# Reshaping a minibinder against a Magnetospirillum cation transporter

The target was a cation transporter from Magnetospirillum, or possibly a single domain of it. Its binding site ran along a largely hydrophobic helical face, beside a polar patch formed by strands and a loop.

Target sequence: MDKVAALEVRHRISLAGSAEIAAAALAGLPGLVQVEGRGQRLDLAYDLRLVNLDSILTVVRLAGIQPKTSMLARLHRAWIRFTDDNALSSATDPGHGCCSRPPKGR

Starting minibinder, 76 residues: LSEEEREFLIDLAKYAKEYLEGKGKGDNEEMNAFAFAALYKLFKMGDGEVVEFLKEFDPELYEYMMKAIKIIEKLQ

Structure prediction before any mutation:
């Protein structure tokens, strides 16, 4: 029925602090479909048309929680940004396709 | 390694394998290249937890990454 809002992506990211506190700080953020914090793992589902990872992490940092700083964690977030950007670009092309560049028909 | 970091490494291994098998031209071309470059960087750093995890998870890919590092270093 209503499908305009469904550019949903799901990611799990590592924090350097309480993911429960981070999740509480994120409660009610527009575009966040689901958030769950467990230990230092933050599980996220969000609508790319409304919010992105950088916006989410800004809120997390304001709550006093830093993302994990290891090279692996930084590469993981870069991978997330890369895949999110690809998904958003595909969805915002004129005539949008499901998995390729041609707008209509695919 | 945290649970999500292990999951990320598994994803990297999957895409890097496609790259090394010459299947990086399809729909996943950019993701395959990113994954190989990321694993290469992680292996070159010598992070023991990452290298040991991959050695246990996918020994074939581990051996290939070790060979790739040596080959690339000789060309430079």
């Amino acid at each position: 029925m209503d499908k305009v809002a469904a550019l949903e992506v799901r990611h799990r990211i590592s924090l350097a602090g309480s993911a429960e506190i981070a999740a509480a700080a994120l409660a009610g953020l527009p575009g966040l479909v689901q958030v769950e914090g467990r230990g230092q793992r933050l599980d996220l589902a969000y609508d790319l048309r409304l919010v992105n990872l950088d916006s989410i992490l800004t809120v997390v940092r304001l709550a006093g929680i830093q993302p994990k700083t290891s090279m692996l964690a930084r590469l993981h977030r870069a991978w997330i940004r890369f895949t999110d950007d690809n998904a958003l670009s595909s969805a915002t092309d004129p005539g949008h396709g499901c998995c390729s560049r041609p707008p209509k028909g695919r | 390694l945290s649970e999500e970091e292990r999951e990320f490494l598994i994803d990297l291994a999957k895409y890097a394998k496609e790259y090394l098998e010459g299947k990086g031209k399809g729909d996943n071309e950019e993701m395959n290249a990113f994954a190989f470059a990321a694993l290469y960087k992680l292996f070159k750093m010598g992070d023991g937890e990452v290298v040991e995890f991959l050695k246990e998870f996918d020994p074939e890919l581990y051996e290939y990454m070790m060979k790739a590092i040596k080959i690339i270093e000789k060309l430079q």

The binder's first two helices lay against the target's helical stretch from Met71 to Asn86, which included Leu72, Leu75, Trp79 and Phe82. Glutamates near the binder's N-terminus met the target's Arg12, Ser14, Arg41 and Lys68.

Nothing was tested at the bench: all structures and effects on binding were computed. A script chose the edits to the binder, and each variant was built on and compared with the current lead, the best design up to that point.

## The second helix and the target's Trp79

Changing alanine 38 to isoleucine gave an improvement in predicted binding. Alanine, in the binder's second helix, had touched only the target's Leu75, while isoleucine also reached Trp79. The larger, branched side chain probably filled spare room between the two. Elsewhere, the binder's Asp11 gained a hydrogen bond to the target's Trp79, and its Met31 met the target's Thr83. This variant became the current lead.

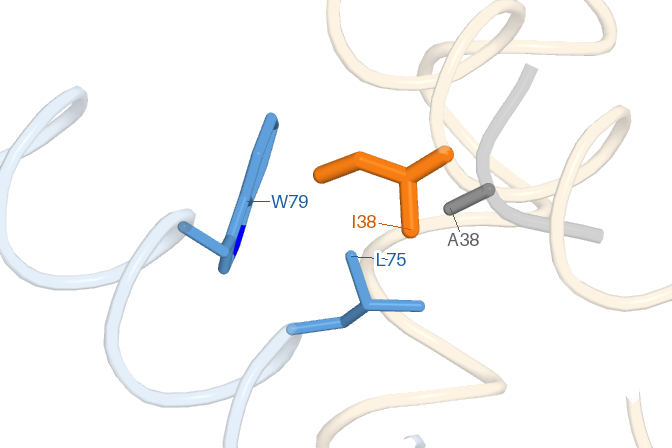
Alanine 38 to isoleucine beside the target's Leu75 and Trp79, with the old side chain in gray, the new one in orange and target residues in blue. These views use one predicted model apiece and draw its polar contacts as dashes; the text goes by what most predictions agree on, which may be fewer bonds.

Introducing phenylalanine 34 to leucine sharply lowered predicted binding. Both side chains lay against the target's Trp79 and Phe82, so the contacts alone did not explain the drop. A broad, flat ring may have fitted those aromatic neighbors better than leucine could. Phenylalanine stayed.

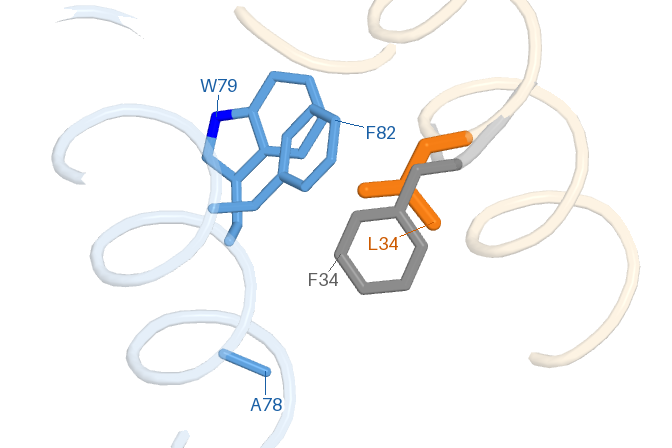
Phenylalanine 34 to leucine, with the target's Ala78, Trp79 and Phe82.

In the variant combining methionine 31 to isoleucine, phenylalanine 34 to leucine and glycine 46 to lysine, the modelled interaction was greatly weakened. Ile31 kept the target's Trp79 and Phe82 but traded Thr83 for Asn86. In a binder loop, Gly46 had grazed the target's Met71, and lysine found no lasting partner. Leu34, already costly alone, could have accounted for the decline.

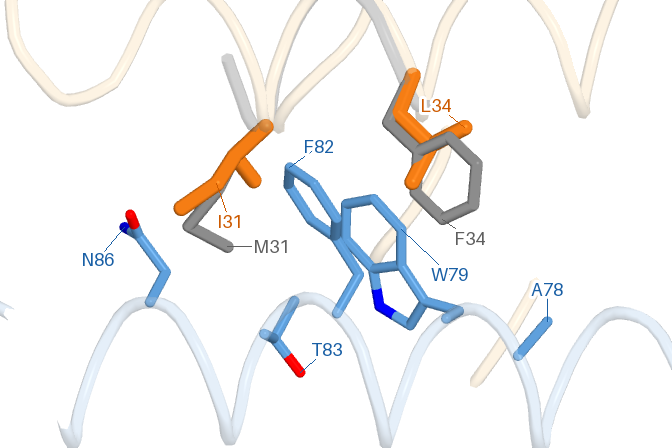
Methionine 31 to isoleucine and phenylalanine 34 to leucine, near the target's Trp79, Phe82, Thr83 and Asn86.

## The first helix and the target's leucines

With glutamate 7 to methionine, phenylalanine 8 to histidine and glutamate 30 to methionine, the result was a steep decline in predicted binding. The variant could not be placed reliably on the target. In the current lead, Glu7 formed a salt bridge with the target's Arg12, and Phe8 nestled among its Leu72, Leu75, His76 and Trp79; Glu30 was peripheral. Losing a charge pair while making a central ring more polar was a plausible cause.

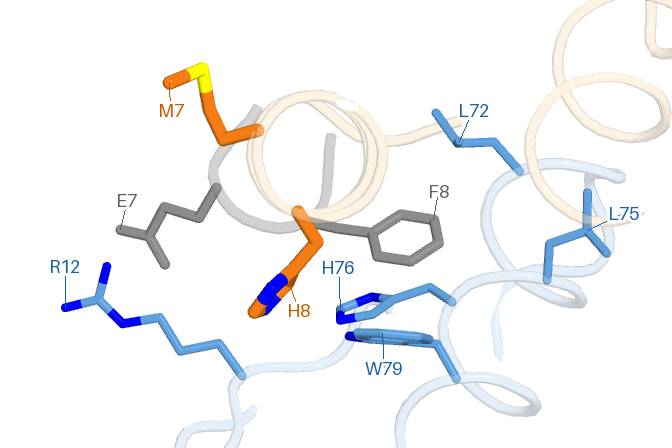
Phenylalanine 8 to histidine and glutamate 7 to methionine, laid onto the earlier design's pose beside the target's Arg12, Leu72, Leu75, His76 and Trp79.

Introducing phenylalanine 8 to isoleucine, leucine 9 to threonine and methionine 31 to glutamine cut predicted binding severely, again leaving the binder's position uncertain. Leu9 had lightly touched the target's Leu72, and Met31 had rested on its Trp79, Phe82 and Thr83. Each replacement was smaller or more polar, so both helices probably lost hydrophobic grip.

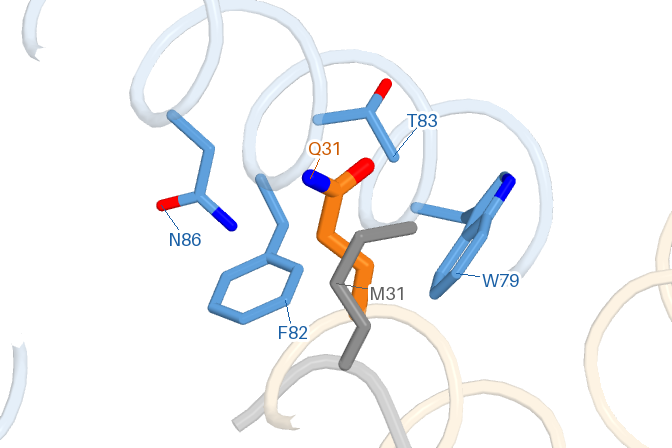
Methionine 31 to glutamine, with the target's Trp79, Phe82, Thr83 and Asn86.

In the variant carrying glutamate 5 to serine, phenylalanine 8 to tyrosine and leucine 42 to phenylalanine, the computed interaction was much weaker, and no dependable arrangement emerged. Serine could not reproduce Glu5's salt bridge to the target's Lys68. Tyrosine added a hydroxyl in greasy surroundings, and Phe42 may have crowded the spot where leucine had met the target's Leu72 and Leu75. Blame could not be assigned to any one edit.

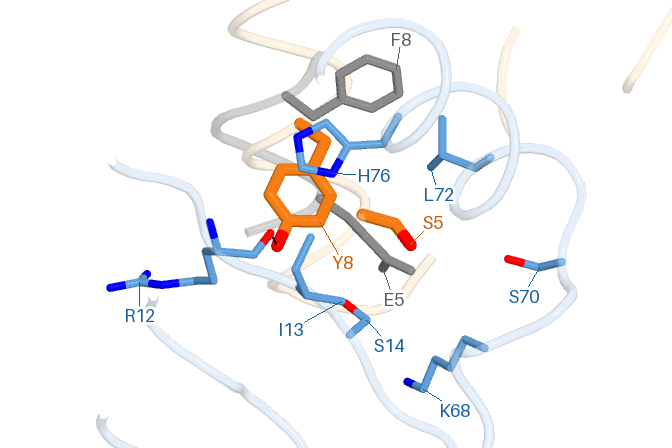
Phenylalanine 8 to tyrosine and glutamate 5 to serine, near the target's Ser14, Lys68, Leu72 and His76.

## Around the target's Trp79 and Phe82

Pairing glutamate 7 to aspartate with methionine 31 to tyrosine produced essentially no shift in predicted binding. Tyr31 kept methionine's partners and added the target's Asn86, but the shorter Asp7 lost the salt bridge to the target's Arg12. The binder's Lys41 picked up the target's Met71, while its Asp11 lost the hydrogen bond to Trp79. Gains and losses may have cancelled, and the current lead was retained.

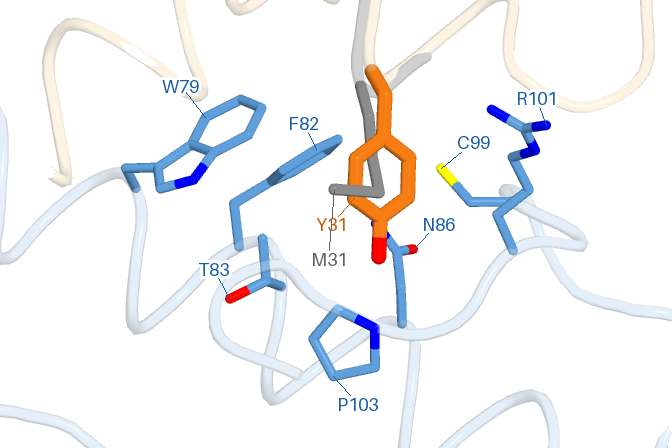
Methionine 31 to tyrosine, with the target's Trp79, Phe82, Thr83 and Asn86.

Introducing phenylalanine 8 to tyrosine, leucine 12 to histidine and glutamate 30 to isoleucine lowered predicted binding drastically, with no trustworthy placement of the binder. Its Phe8 and Leu12 had both leaned on the target's Trp79, whereas Glu30 had only brushed Phe82 and Asn86. Added polarity beside the tryptophan seemed the likelier problem.

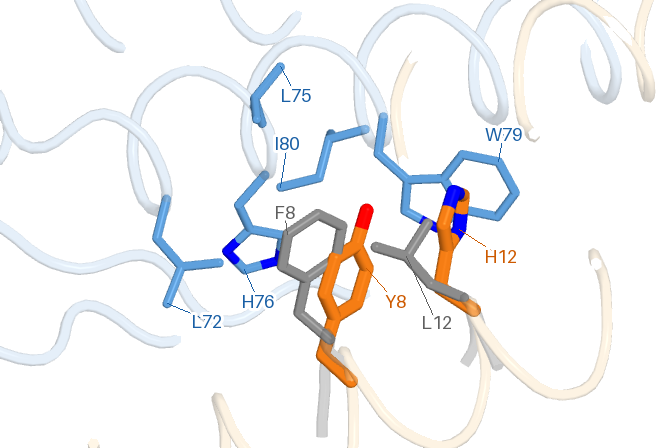
Phenylalanine 8 to tyrosine and leucine 12 to histidine, overlaid on the earlier design's pose near the target's Leu72, Leu75, His76 and Trp79.

In the variant with aspartate 11 to threonine, methionine 31 to tyrosine and alanine 33 to arginine, the predicted interaction was strengthened. Thr11 packed against the target's Trp79 in place of aspartate's hydrogen bond, and Tyr31 again spread across Trp79, Phe82, Thr83 and Asn86. The binder's Lys41 again reached the target's Met71, while position 33 had no consistent partner before or after. Broader coverage of the aromatic patch, this time with Glu7 intact, may have explained the gain, though no edit was isolated. All three entered the current lead.

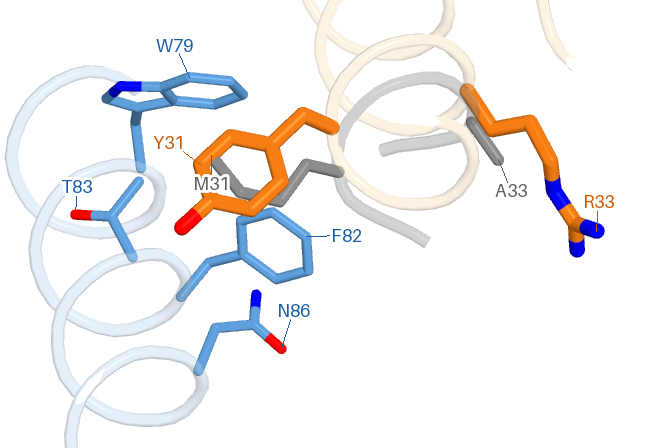
Methionine 31 to tyrosine and alanine 33 to arginine, with the target's Trp79, Phe82, Thr83 and Asn86.

Combining glutamate 7 to glutamine, tyrosine 31 to glycine and phenylalanine 34 to methionine brought a large decline in predicted binding. Neutral Gln7 let go of the target's Arg12, and Gly31, lacking a side chain, only skimmed Trp79 and Phe82. Met34 still touched both rings, but the binder's Thr11 and Leu12 came away from the tryptophan. The aromatic patch appeared to have lost much of its cover.

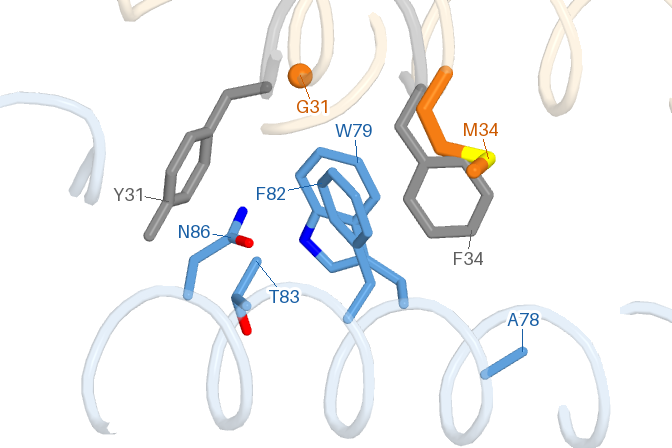
Tyrosine 31 to glycine and phenylalanine 34 to methionine, beside the target's Ala78, Trp79 and Phe82.

Introducing glutamate 30 to lysine, tyrosine 31 to aspartate and leucine 42 to alanine greatly reduced predicted binding. Lys30 still met the target's Phe82. Asp31 hydrogen-bonded to the target's Asn86 but abandoned Trp79 and Phe82, and Ala42 hardly reached its Leu72 and Leu75. New polar links, including a salt bridge from the binder's Glu4 to the target's Arg41, apparently could not repay the lost hydrophobic packing.

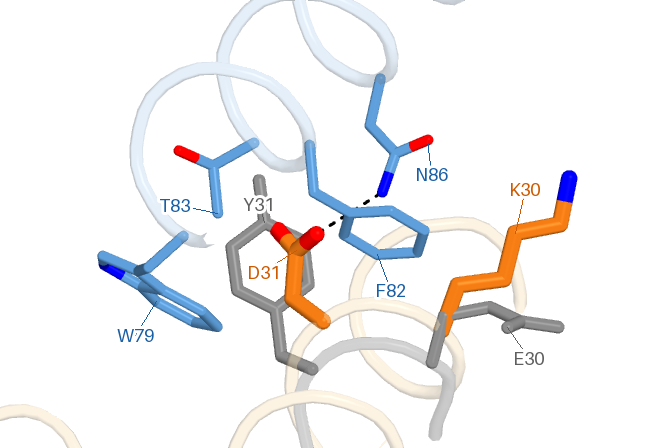
Tyrosine 31 to aspartate and glutamate 30 to lysine, with the target's Trp79, Phe82, Thr83 and Asn86.

## The edges of the interface

In the serine 2 to proline and methionine 45 to aspartate variant, the modelled interaction grew stronger. Pro2, just ahead of the first helix, grazed the target's Lys68 as well as Ser14. Asp45 touched the target's Met71 as methionine had, and the binder's Leu42 now did too, while its Glu7 lost some packing against the target's Arg12. These small shifts offered no clear explanation, though proline may have steadied the start of the helix. Both edits were carried forward.

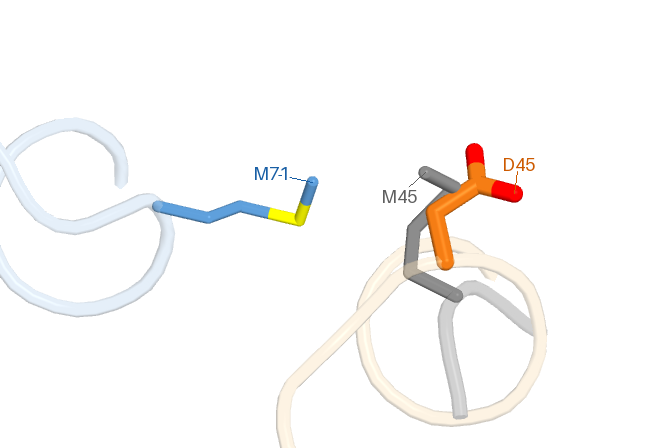
Methionine 45 to aspartate, next to the target's Met71.

Glutamate 30 to glycine, lysine 44 to leucine and glutamate 52 to alanine together gave a decline in predicted binding. Positions 44 and 52 made no sustained target contact in either form. Gly30 gave up most of glutamate's packing on the target's Phe82, and the binder's Lys41 slipped off the target's Leu75. Glycine's flexibility may also have loosened the second helix. The edits were dropped.

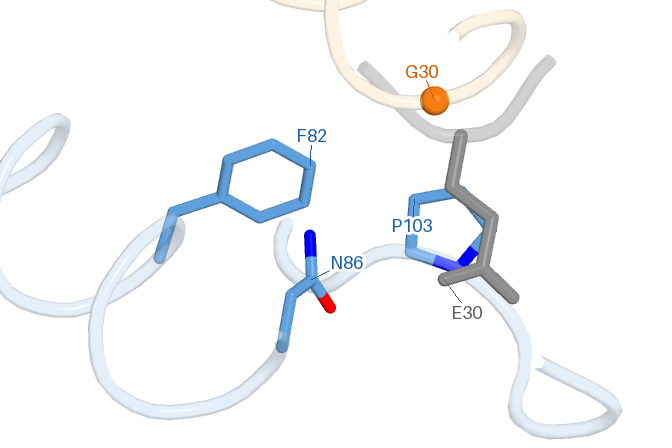
Glutamate 30 to glycine, with the target's Phe82, Asn86 and Pro103.

## The hydrophobic face and the neighboring arginines

Introducing glutamate 3 to asparagine, phenylalanine 8 to tyrosine and leucine 42 to valine caused a large fall in predicted binding, and the binder had no convincing position. Asparagine lacked the charge that had paired Glu3 with the target's Arg12 and Arg41. Valine offered less reach toward the target's Met71, Leu72 and Leu75. Tyr8 was again a suspect, but had never been tried alone.

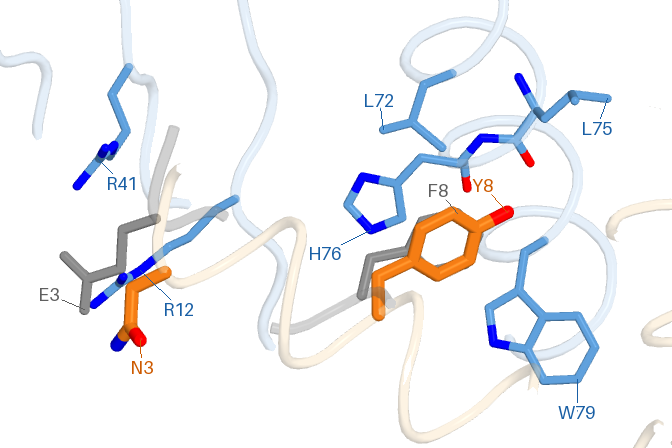
Phenylalanine 8 to tyrosine and glutamate 3 to asparagine, near the target's Arg12, Arg41, Leu72, Leu75 and Trp79.

In the variant with tyrosine 15 to isoleucine, isoleucine 38 to valine and valine 50 to isoleucine, the predicted interaction was far weaker. Positions 15 and 38 both lost the target's Trp79, leaving Val38 with only Leu75, like the original alanine. Ile50, in the third helix, pressed more firmly on the target's Leu72, but that seemed a poor trade for uncovering the tryptophan.

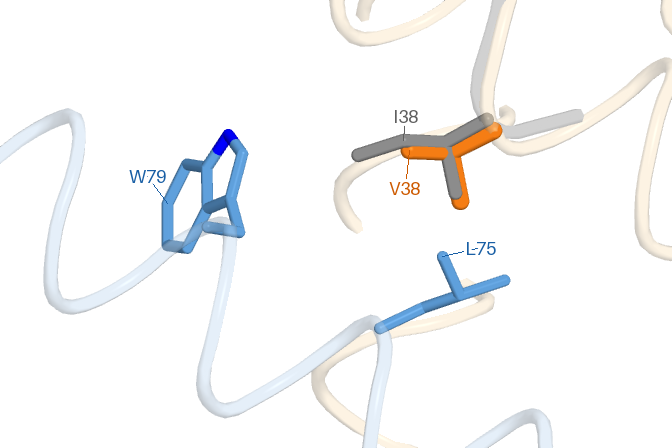
Isoleucine 38 to valine, with the target's Leu75 and Trp79.

Changing leucine 9 to glutamate produced a steep drop in predicted binding. Glutamate still touched the target's Leu72, but the binder shifted, and its Glu3 lost the salt bridges to the target's Arg12 and Arg41. A charge was probably unwelcome against that leucine, with consequences reaching the polar patch. Leucine stayed.

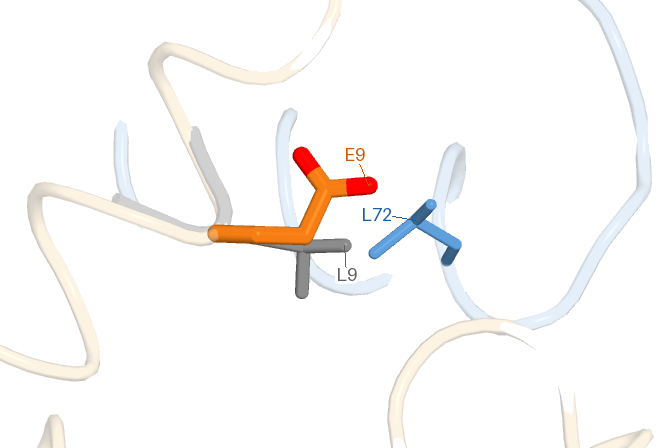
Leucine 9 to glutamate, beside the target's Leu72.

Introducing glutamate 5 to tyrosine lowered predicted binding sharply. Tyrosine kept a hydrogen bond to the target's Ser14 and contact with Leu72, and added Ala73 and His76, but gave up the salt bridge to Lys68. The binder moved, again separating its Glu3 from the target's arginines. Glu5 had probably helped hold the first helix in register, and it was kept.

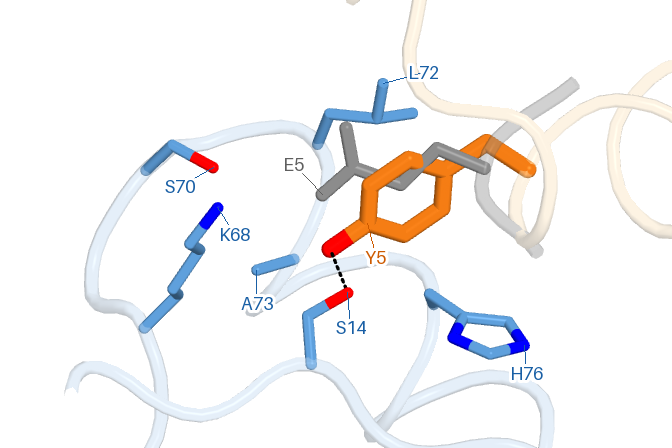
Glutamate 5 to tyrosine, with the target's Ser14, Lys68, Leu72, Ala73 and His76.

## What this target wants from a binder

The best design carried Pro2, Thr11, Tyr31, Arg33, Ile38 and Asp45. It was predicted to bind far better than the starting design, with a confidently modelled interface.

Final sequence: LPEEEREFLITLAKYAKEYLEGKGKGDNEEYNRFAFAILYKLFKDGDGEVVEFLKEFDPELYEYMMKAIKIIEKLQ

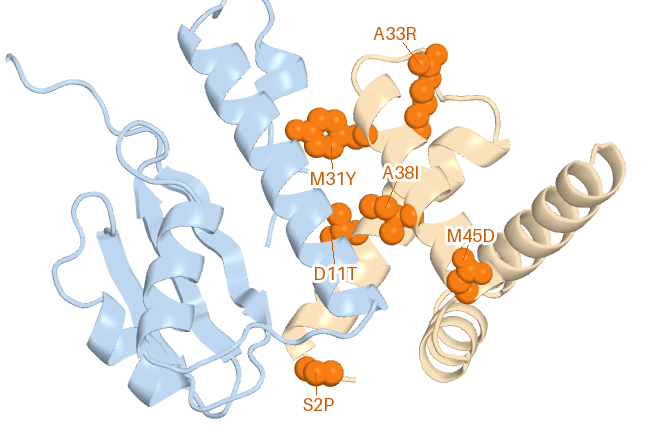
The whole final complex, with the target in pale blue, the binder in pale orange and side chains that differ from the start as orange spheres.

The predictions favored close, largely nonpolar packing around the target's Trp79 and Phe82. On the binder, that meant phenylalanine at 34, isoleucine at 38 and a large side chain such as tyrosine at 31, supported by Thr11, Leu12 and Tyr15. Phe8, Leu9 and Leu42 covered the target's neighboring leucines. Every variant that replaced Phe8 or Leu42 fared much worse in the models, although each carried other edits too.

At the polar end, the predictions favored glutamates at binder positions 3, 5 and 7, facing the target's Arg12, Arg41 and Lys68, with the clearest evidence at position 5. They argued against shrinking the side chains around the target's aromatic rings, putting a charge against its Leu72, or trading the salt bridge to its Lys68 for extra bulk.